Biochemist: How does an antibody grip a site that mixes greasy strand residues with charged side chains, which are costly to strip of water? The target is an AbrB/MazE/SpoVT family DNA-binding domain-containing protein from a Nitrososphaerota archaeon.

Target: MTNEVLLETTVLSRGERTTVPQRVKELLKLRSTPGKLTKLLWTQEGDEIVVTRGTPQSSFMKTLLSSDGTAAVPKHVREALKLKWTPDKAERILWIQKGNKIIVARYTEVESHILA

Starting Fv: VH: QVQLQESGPGLVKPSETLSLTCAVSGYSISNGGPWGWIRQPPGKGLEWIGSIYNLRITNYNPSLKSRVTISVDTSKNQFSLKLSSVTAADTAVYYCAGIYIRRSSVNNWGQGTLVTVSS VL: QSVLTQPPSVSAAPGQKVTISCSGSSSNIGSFYVSWYQQLPGTAPKLLIYDNNKRPSGIPDRFSGSKSGTSATLGITGLQTGDEADYYCGTLDNSLRVVFGGGTKLEIK

Modelled complex:
């Protein structure tokens, strides 16, 4: 079993966007440079969603890392992770380091009898 | 009703590994989590040690991270703590815990077990 | 040093009320719900308040909670000698670490 270490969580916000954590930007070498467009690639590898730095040659789904540090979460990722934005509830995205890869997942929590 | 019960040695020698197990009853640990460990040195406050999410994803207190391992055994409905290279500073009551992220709360606590690190 | 700041102790007479403060930051209390725990002498902590201001079943309504900005407050009215305990605030941070206050000892005089 490869070590999976939680780096940070973010929420799916209005417009199906999320903040890209600073630690993820550092690990993927994503810098907000004036005049440069920085893109993220969101790739499904089996049951995992892997995030990498986008390149011009990639055929995979890309989204722009905006100057405010946010990016759109592509529809195929939202469908694979069952992420929905609603005004009443913020779905939470886990950012996980697995070896050399950055993976995203939806936090799932079964409502418990604990408080009944 | 969910219940958590710690087990393991109450005395550990310096430089050795502290090893504890939490038995979960009334709930299948494979259905959820996070599960975690919290400690309290005698007369002091609560310190979160770490958690395990989705049975695989670990999150550790940075002050302890290189010494901590949390793991799950779903066939026994248990999760475990290993803390390596212990010193007297690791003497504490250790609690296993059920954590509910959406409510930002530790909903279930074990009764706690004192582990003393002594020569 | 605890991540969240609480007063070390408070005291009051039976029947009176107290408040216990908990101060954090935008990355914890500012972003997540606050919980409170009661630890009676010699026992494990028990969840007292969750979701900033909600009580689990069995917790009387003389215990209350609130949150404003990066701070939270536990209120206890109608103090009884059985309320003498340590009280901790807790929450999460953006990395889903559990963070606690240093604890407040309530003395009933």

Structural biologist: All structures and effects on binding here are computed predictions, not laboratory measurements. Numbering is sequential along each chain; antibody residues carry VH or VL, and the rest are the target's. Initially, CDR-H2 and CDR-L3 hydrogen-bond to the backbone between Glu4 and Thr9, while CDR-H3 meets the loop bearing Tyr107, Glu109 and Glu111.

Biochemist: What does VH N59T do in CDR-H2?

Structural biologist: Predicted binding is essentially unchanged. VH Asn59 rests against Leu6, which threonine only grazes, so that contact seems to matter little. The starting design remains the running best.

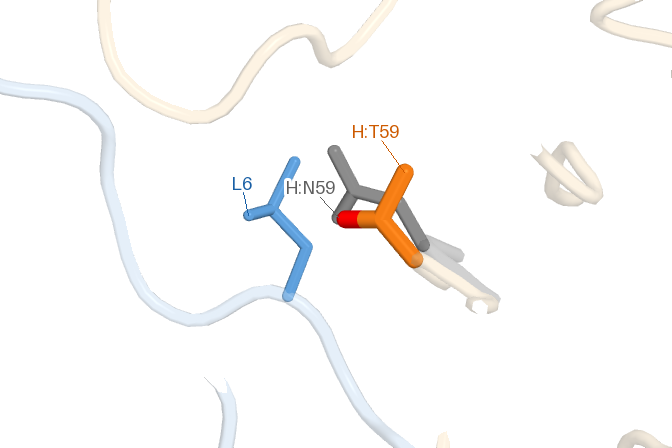
VH N59T beside Leu6, with the old side chain gray, the new one orange and target residues blue. The close-ups each come from a single predicted structure, whose polar contacts are dashed; the text goes by what most predictions agree on, which may be fewer bonds.

Biochemist: And VH I57V + VH I101D + VL S57M?

Structural biologist: The prediction is level, so none is kept. VH Val57 preserves isoleucine's contacts with Glu4, Leu6 and Ile96. VH Asp101 still meets Tyr107 but loses the backbone hydrogen bond to Glu109, and VL Met57 makes no lasting contact. The pose shifts, and VH Tyr100 leaves Glu109 and Glu111; why this costs nothing is unclear.

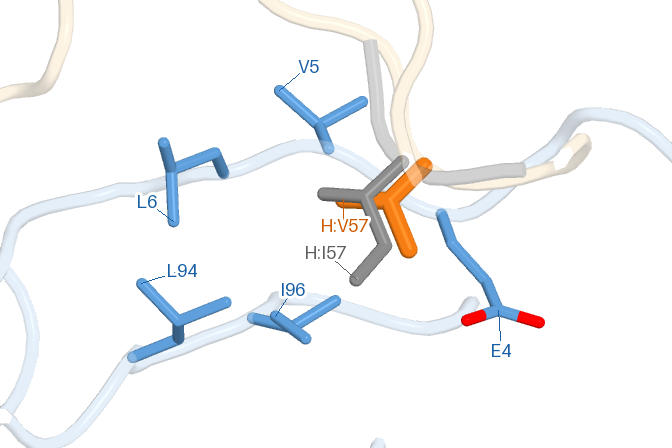
VH I57V with Glu4, Val5, Leu6, Leu94 and Ile96.

Biochemist: What about VH Y100H + VL L96F?

Structural biologist: The pair is predicted to boost binding and becomes the running best. In CDR-L3, VL Leu96 touches Leu6 and Thr9; phenylalanine also reaches Arg92, Leu94 and Tyr107, plausibly filling out a largely nonpolar patch. In CDR-H3, VH His100 hydrogen-bonds to Glu109, whereas tyrosine bonds to Glu111. Either replacement could be responsible.

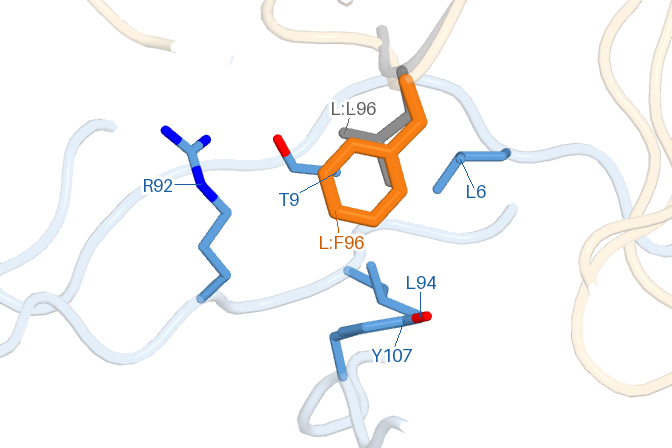
VL L96F with Leu6, Thr9, Arg92, Leu94 and Tyr107.

Biochemist: How does VH Y53D fare?

Structural biologist: It brings a large predicted loss and is dropped. VH Tyr53, in CDR-H2, lies against Leu6, and the mutant has no reliable pose. A carboxylate probably sits badly on this hydrophobic surface.

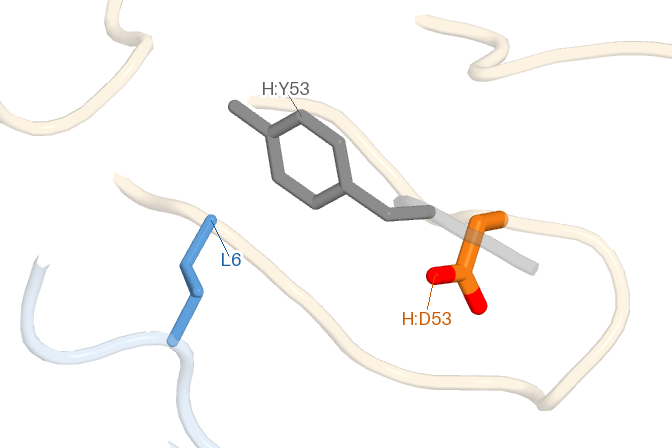
VH Y53D laid onto the earlier design's pose, near Leu6.

Biochemist: What happens with VH N59Q?

Structural biologist: It is predicted to diminish binding, so asparagine stays. Glutamine adds packing and a hydrogen bond to the Leu6 backbone, but VH Ile57 loses Glu4, and VL Ser95 loses its bond to the Leu7 backbone. The longer side chain may unsettle its neighbours.

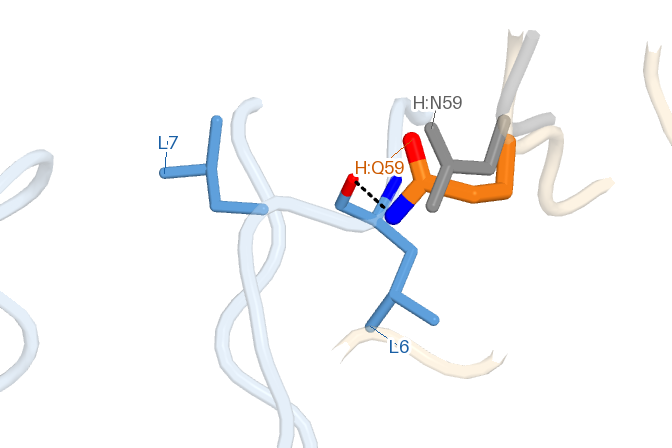
VH N59Q with Leu6 and Leu7.

Biochemist: Take VH N54D + VH R56E + VL S95Y.

Structural biologist: The predicted loss is large, and the running best stands. There, VH Arg56 forms a salt bridge with Glu4, VL Ser95 bonds to the Leu7 backbone, and VH Asn54 has no stable contact. The mutant finds no convincing pose. Added acids could repel Glu4, or tyrosine could crowd the strand; the effects cannot be separated.

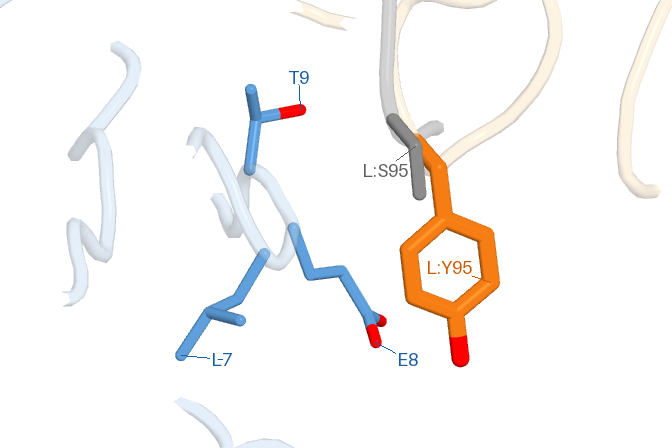
VL S95Y laid onto the earlier design's pose, with Leu7, Glu8 and Thr9.

Biochemist: And VH R103N, in CDR-H3?

Structural biologist: Binding is predicted to hold steady, and the replacement is not adopted. Arginine leans on Ile114, while asparagine just brushes Leu115. Neither that contact nor the charge seems essential.

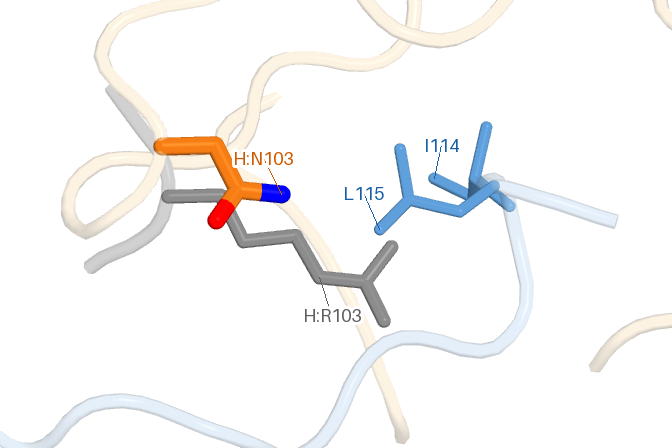
VH R103N with Ile114 and Leu115.

Biochemist: What does VH R56Y do?

Structural biologist: Alone, it is predicted to diminish binding sharply, so arginine stays. No dependable pose emerges. Tyrosine cannot reproduce the salt bridge with Glu4, and neither can the earlier glutamate, which suggests this position needs positive charge.

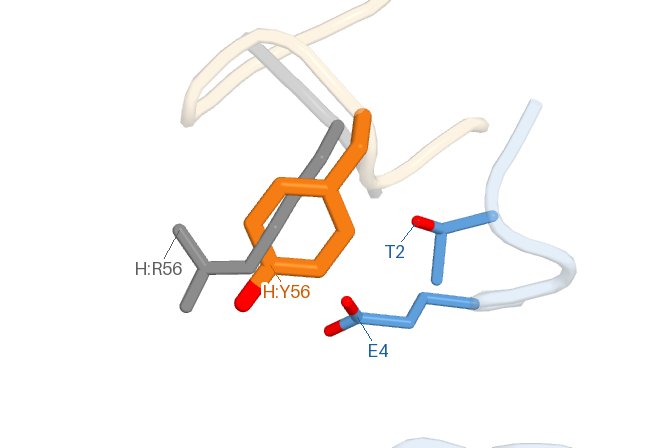
VH R56Y laid onto the earlier design's pose, with Thr2 and Glu4.

Biochemist: How about VH R102S + VL F32Y + VL F96Y?

Structural biologist: That mutant is set aside with a predicted loss. VH Ser102 hydrogen-bonds to Glu109, as arginine does through its backbone, but carries no charge. VL Tyr32, in CDR-L1, keeps phenylalanine's packing on Arg92 and adds a hydrogen bond, while VL Tyr96 loses Tyr107. The new hydroxyls may not repay the lost charge or packing.

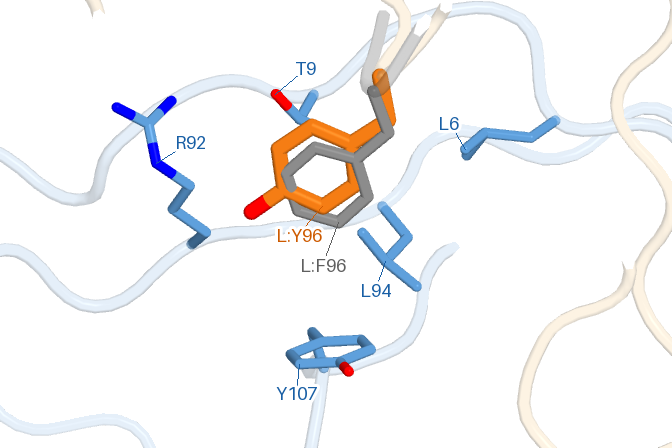
VL F96Y with Leu6, Thr9, Arg92, Leu94 and Tyr107.

Biochemist: And VH I99G + VH H100N + VL F32N?

Structural biologist: A large predicted loss rules it out. It removes the histidine on Glu109 and the ring on Arg92, and no trustworthy pose remains. VH Ile99 has no steady contact, but glycine could loosen CDR-H3. Any of these might be to blame.

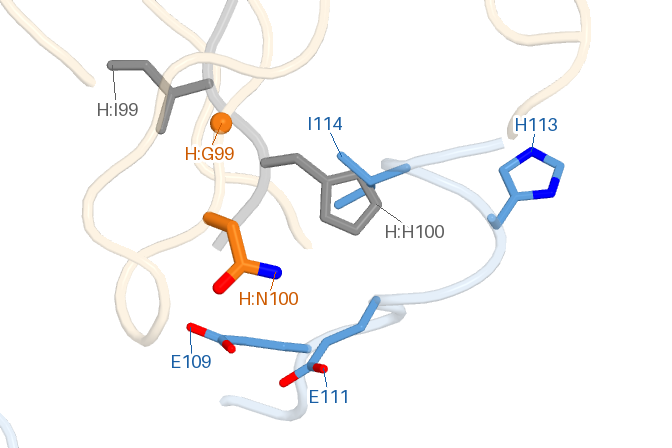
VH H100N + VH I99G with Glu109, Glu111, His113 and Ile114.

Biochemist: What comes of VH R103P + VL P56K?

Structural biologist: They are predicted to diminish binding, and neither is kept. VH Pro103 trades Ile114 for Leu115, while VL position 56, in CDR-L2, makes no lasting contact either way. The contacts hardly explain this. Since VH position 103 tolerates asparagine, altered loop shape is a likelier cause than lost charge.

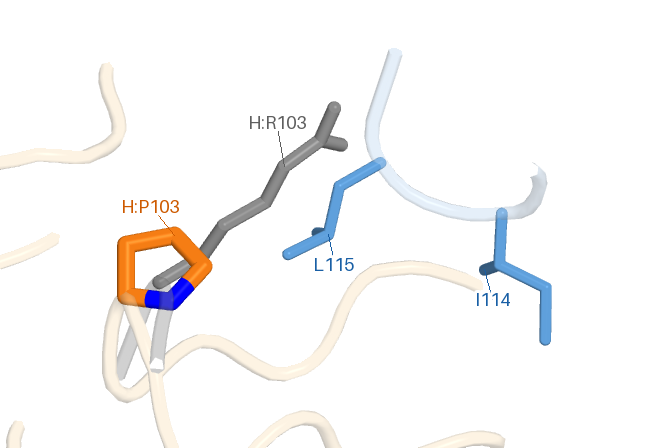
VH R103P with Ile114 and Leu115.

Biochemist: What about VH Y53L?

Structural biologist: A predicted gain makes this the running best. Leucine gives up tyrosine's contact with Leu6 and only skims Leu94, but VH Asn59 settles on Leu6 and VH Arg102 gains a salt bridge with Glu111. Given the aspartate result, a compact nonpolar residue may suit this spot by letting surrounding loops seat better.

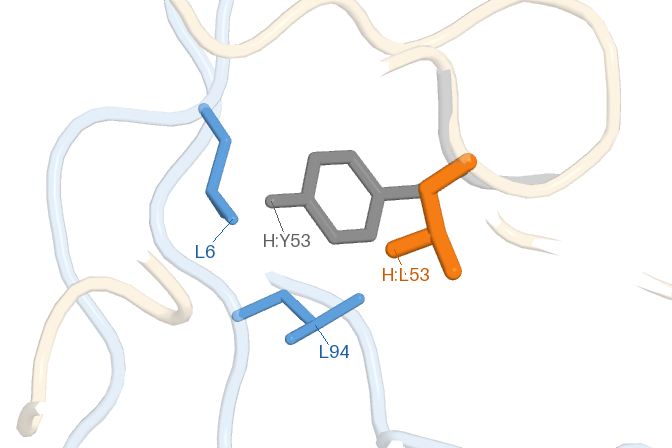
VH Y53L with Leu6 and Leu94.

Biochemist: And VH R102K + VL F96L + VL V98P?

Structural biologist: Here there is a predicted loss, so the running best is unchanged. VH Lys102 touches Glu109 but lacks arginine's salt bridges to Glu109 and Glu111. VL Leu96 no longer reaches Arg92, and VL Pro98, like valine, has no steady contact. Lost pairing, lost packing or a stiffened CDR-L3 could each contribute.

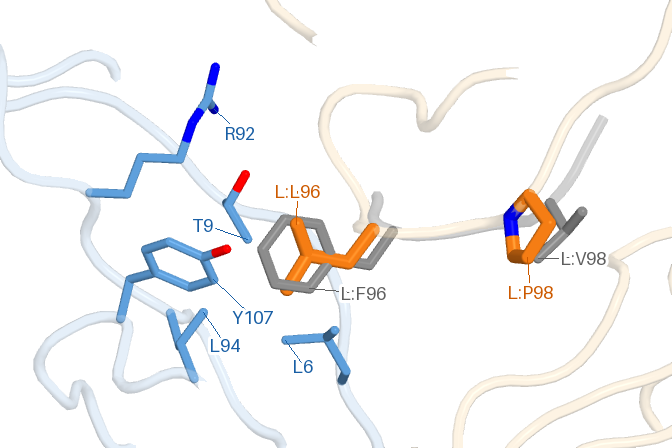
VL F96L + VL V98P with Leu6, Thr9, Arg92, Leu94 and Tyr107.

Biochemist: How does VL F32L + VL S95V + VL F96Q fare?

Structural biologist: It is predicted to diminish binding greatly and is discarded. The rings that meet Arg92 are gone, and valine replaces a serine lying lightly along Leu6 to Thr9. No credible pose results. Losing aromatic packing is a plausible cause, though not an isolated one.

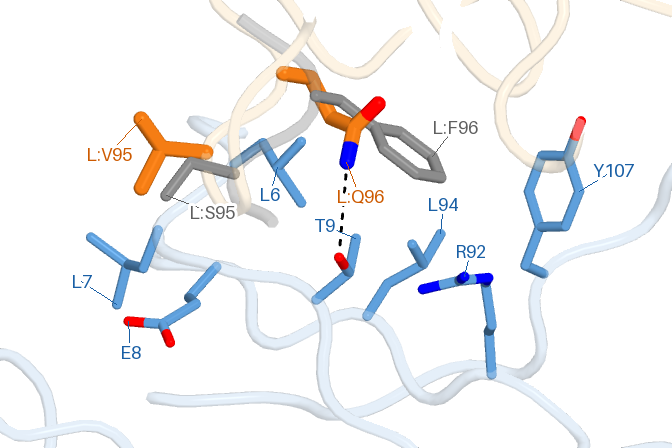
VL F96Q + VL S95V with Leu6, Leu7, Glu8, Thr9, Arg92, Leu94 and Tyr107.

Biochemist: What about VH P34S + VH N59T + VH R102K?

Structural biologist: Together they are predicted to boost binding, giving a new running best. In CDR-H1, VH Ser34 grazes Tyr107, where proline has no steady contact. VH Thr59 eases off Leu6, and VH Lys102 exchanges the salt bridges for a backbone hydrogen bond to Glu109. Elsewhere, VH Asn54 meets Tyr107, VH Ile101 regains its backbone bond to Glu109, and VL Asn94 bonds to Arg92. Removing proline may let the loops adjust, but no replacement can take sole credit. Evidently those salt bridges are dispensable here.

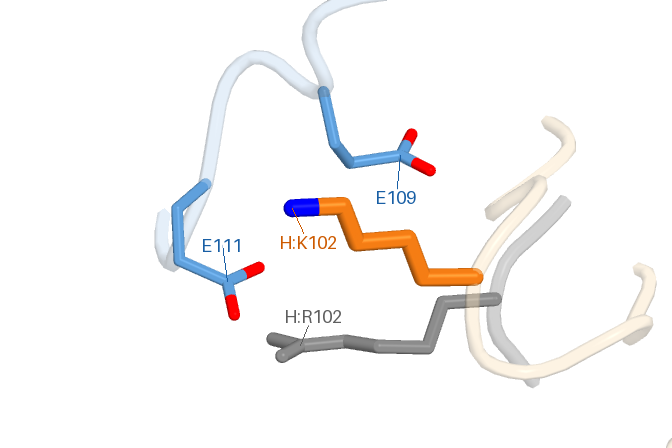
VH R102K with Glu109 and Glu111.

Biochemist: Which design is best overall?

Structural biologist: That one, with a confidently modelled interface and a large predicted gain over the start. It carries VH P34S + VH Y53L + VH N59T + VH Y100H + VH R102K + VL L96F.

Final Fv: VH: QVQLQESGPGLVKPSETLSLTCAVSGYSISNGGSWGWIRQPPGKGLEWIGSILNLRITTYNPSLKSRVTISVDTSKNQFSLKLSSVTAADTAVYYCAGIHIKRSSVNNWGQGTLVTVSS VL: QSVLTQPPSVSAAPGQKVTISCSGSSSNIGSFYVSWYQQLPGTAPKLLIYDNNKRPSGIPDRFSGSKSGTSATLGITGLQTGDEADYYCGTLDNSFRVVFGGGTKLEIK

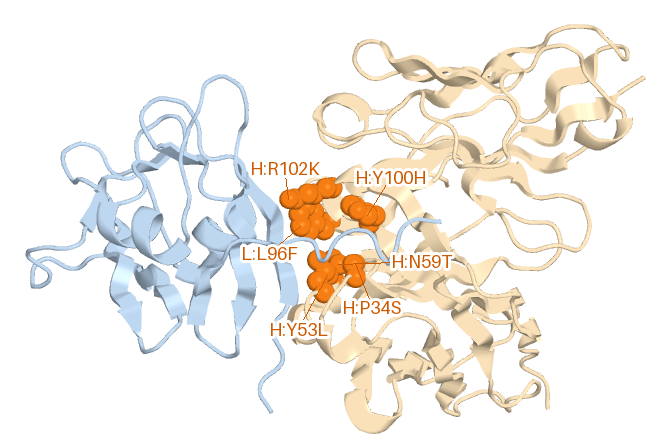
The whole final complex, with the target pale blue, the binder pale orange and side chains that differ from the start as orange spheres.

Biochemist: So what does this target want?

Structural biologist: The predictions favor keeping the backbone pairing of VH Thr58 with Glu4 and Leu6, and of VL Asn94 with Thr9, with a small VL Ser95 bonding to Leu7. They favor VH Arg56 opposite Glu4, and aliphatic side chains at VH positions 53 and 57, against Tyr107, Leu6 and Ile96. On evidence from combined replacements, phenylalanine suits VL positions 32 and 96 around Arg92, while VH His100, VH Ile101 and a basic residue at VH position 102 suit the Glu109 loop.

They disfavor aspartate at VH position 53, losing the charge at VH position 56, glutamine at VH position 59 and, less certainly, new prolines in CDR-H3 or CDR-L3. An added hydrogen bond is not enough if the surrounding fit suffers.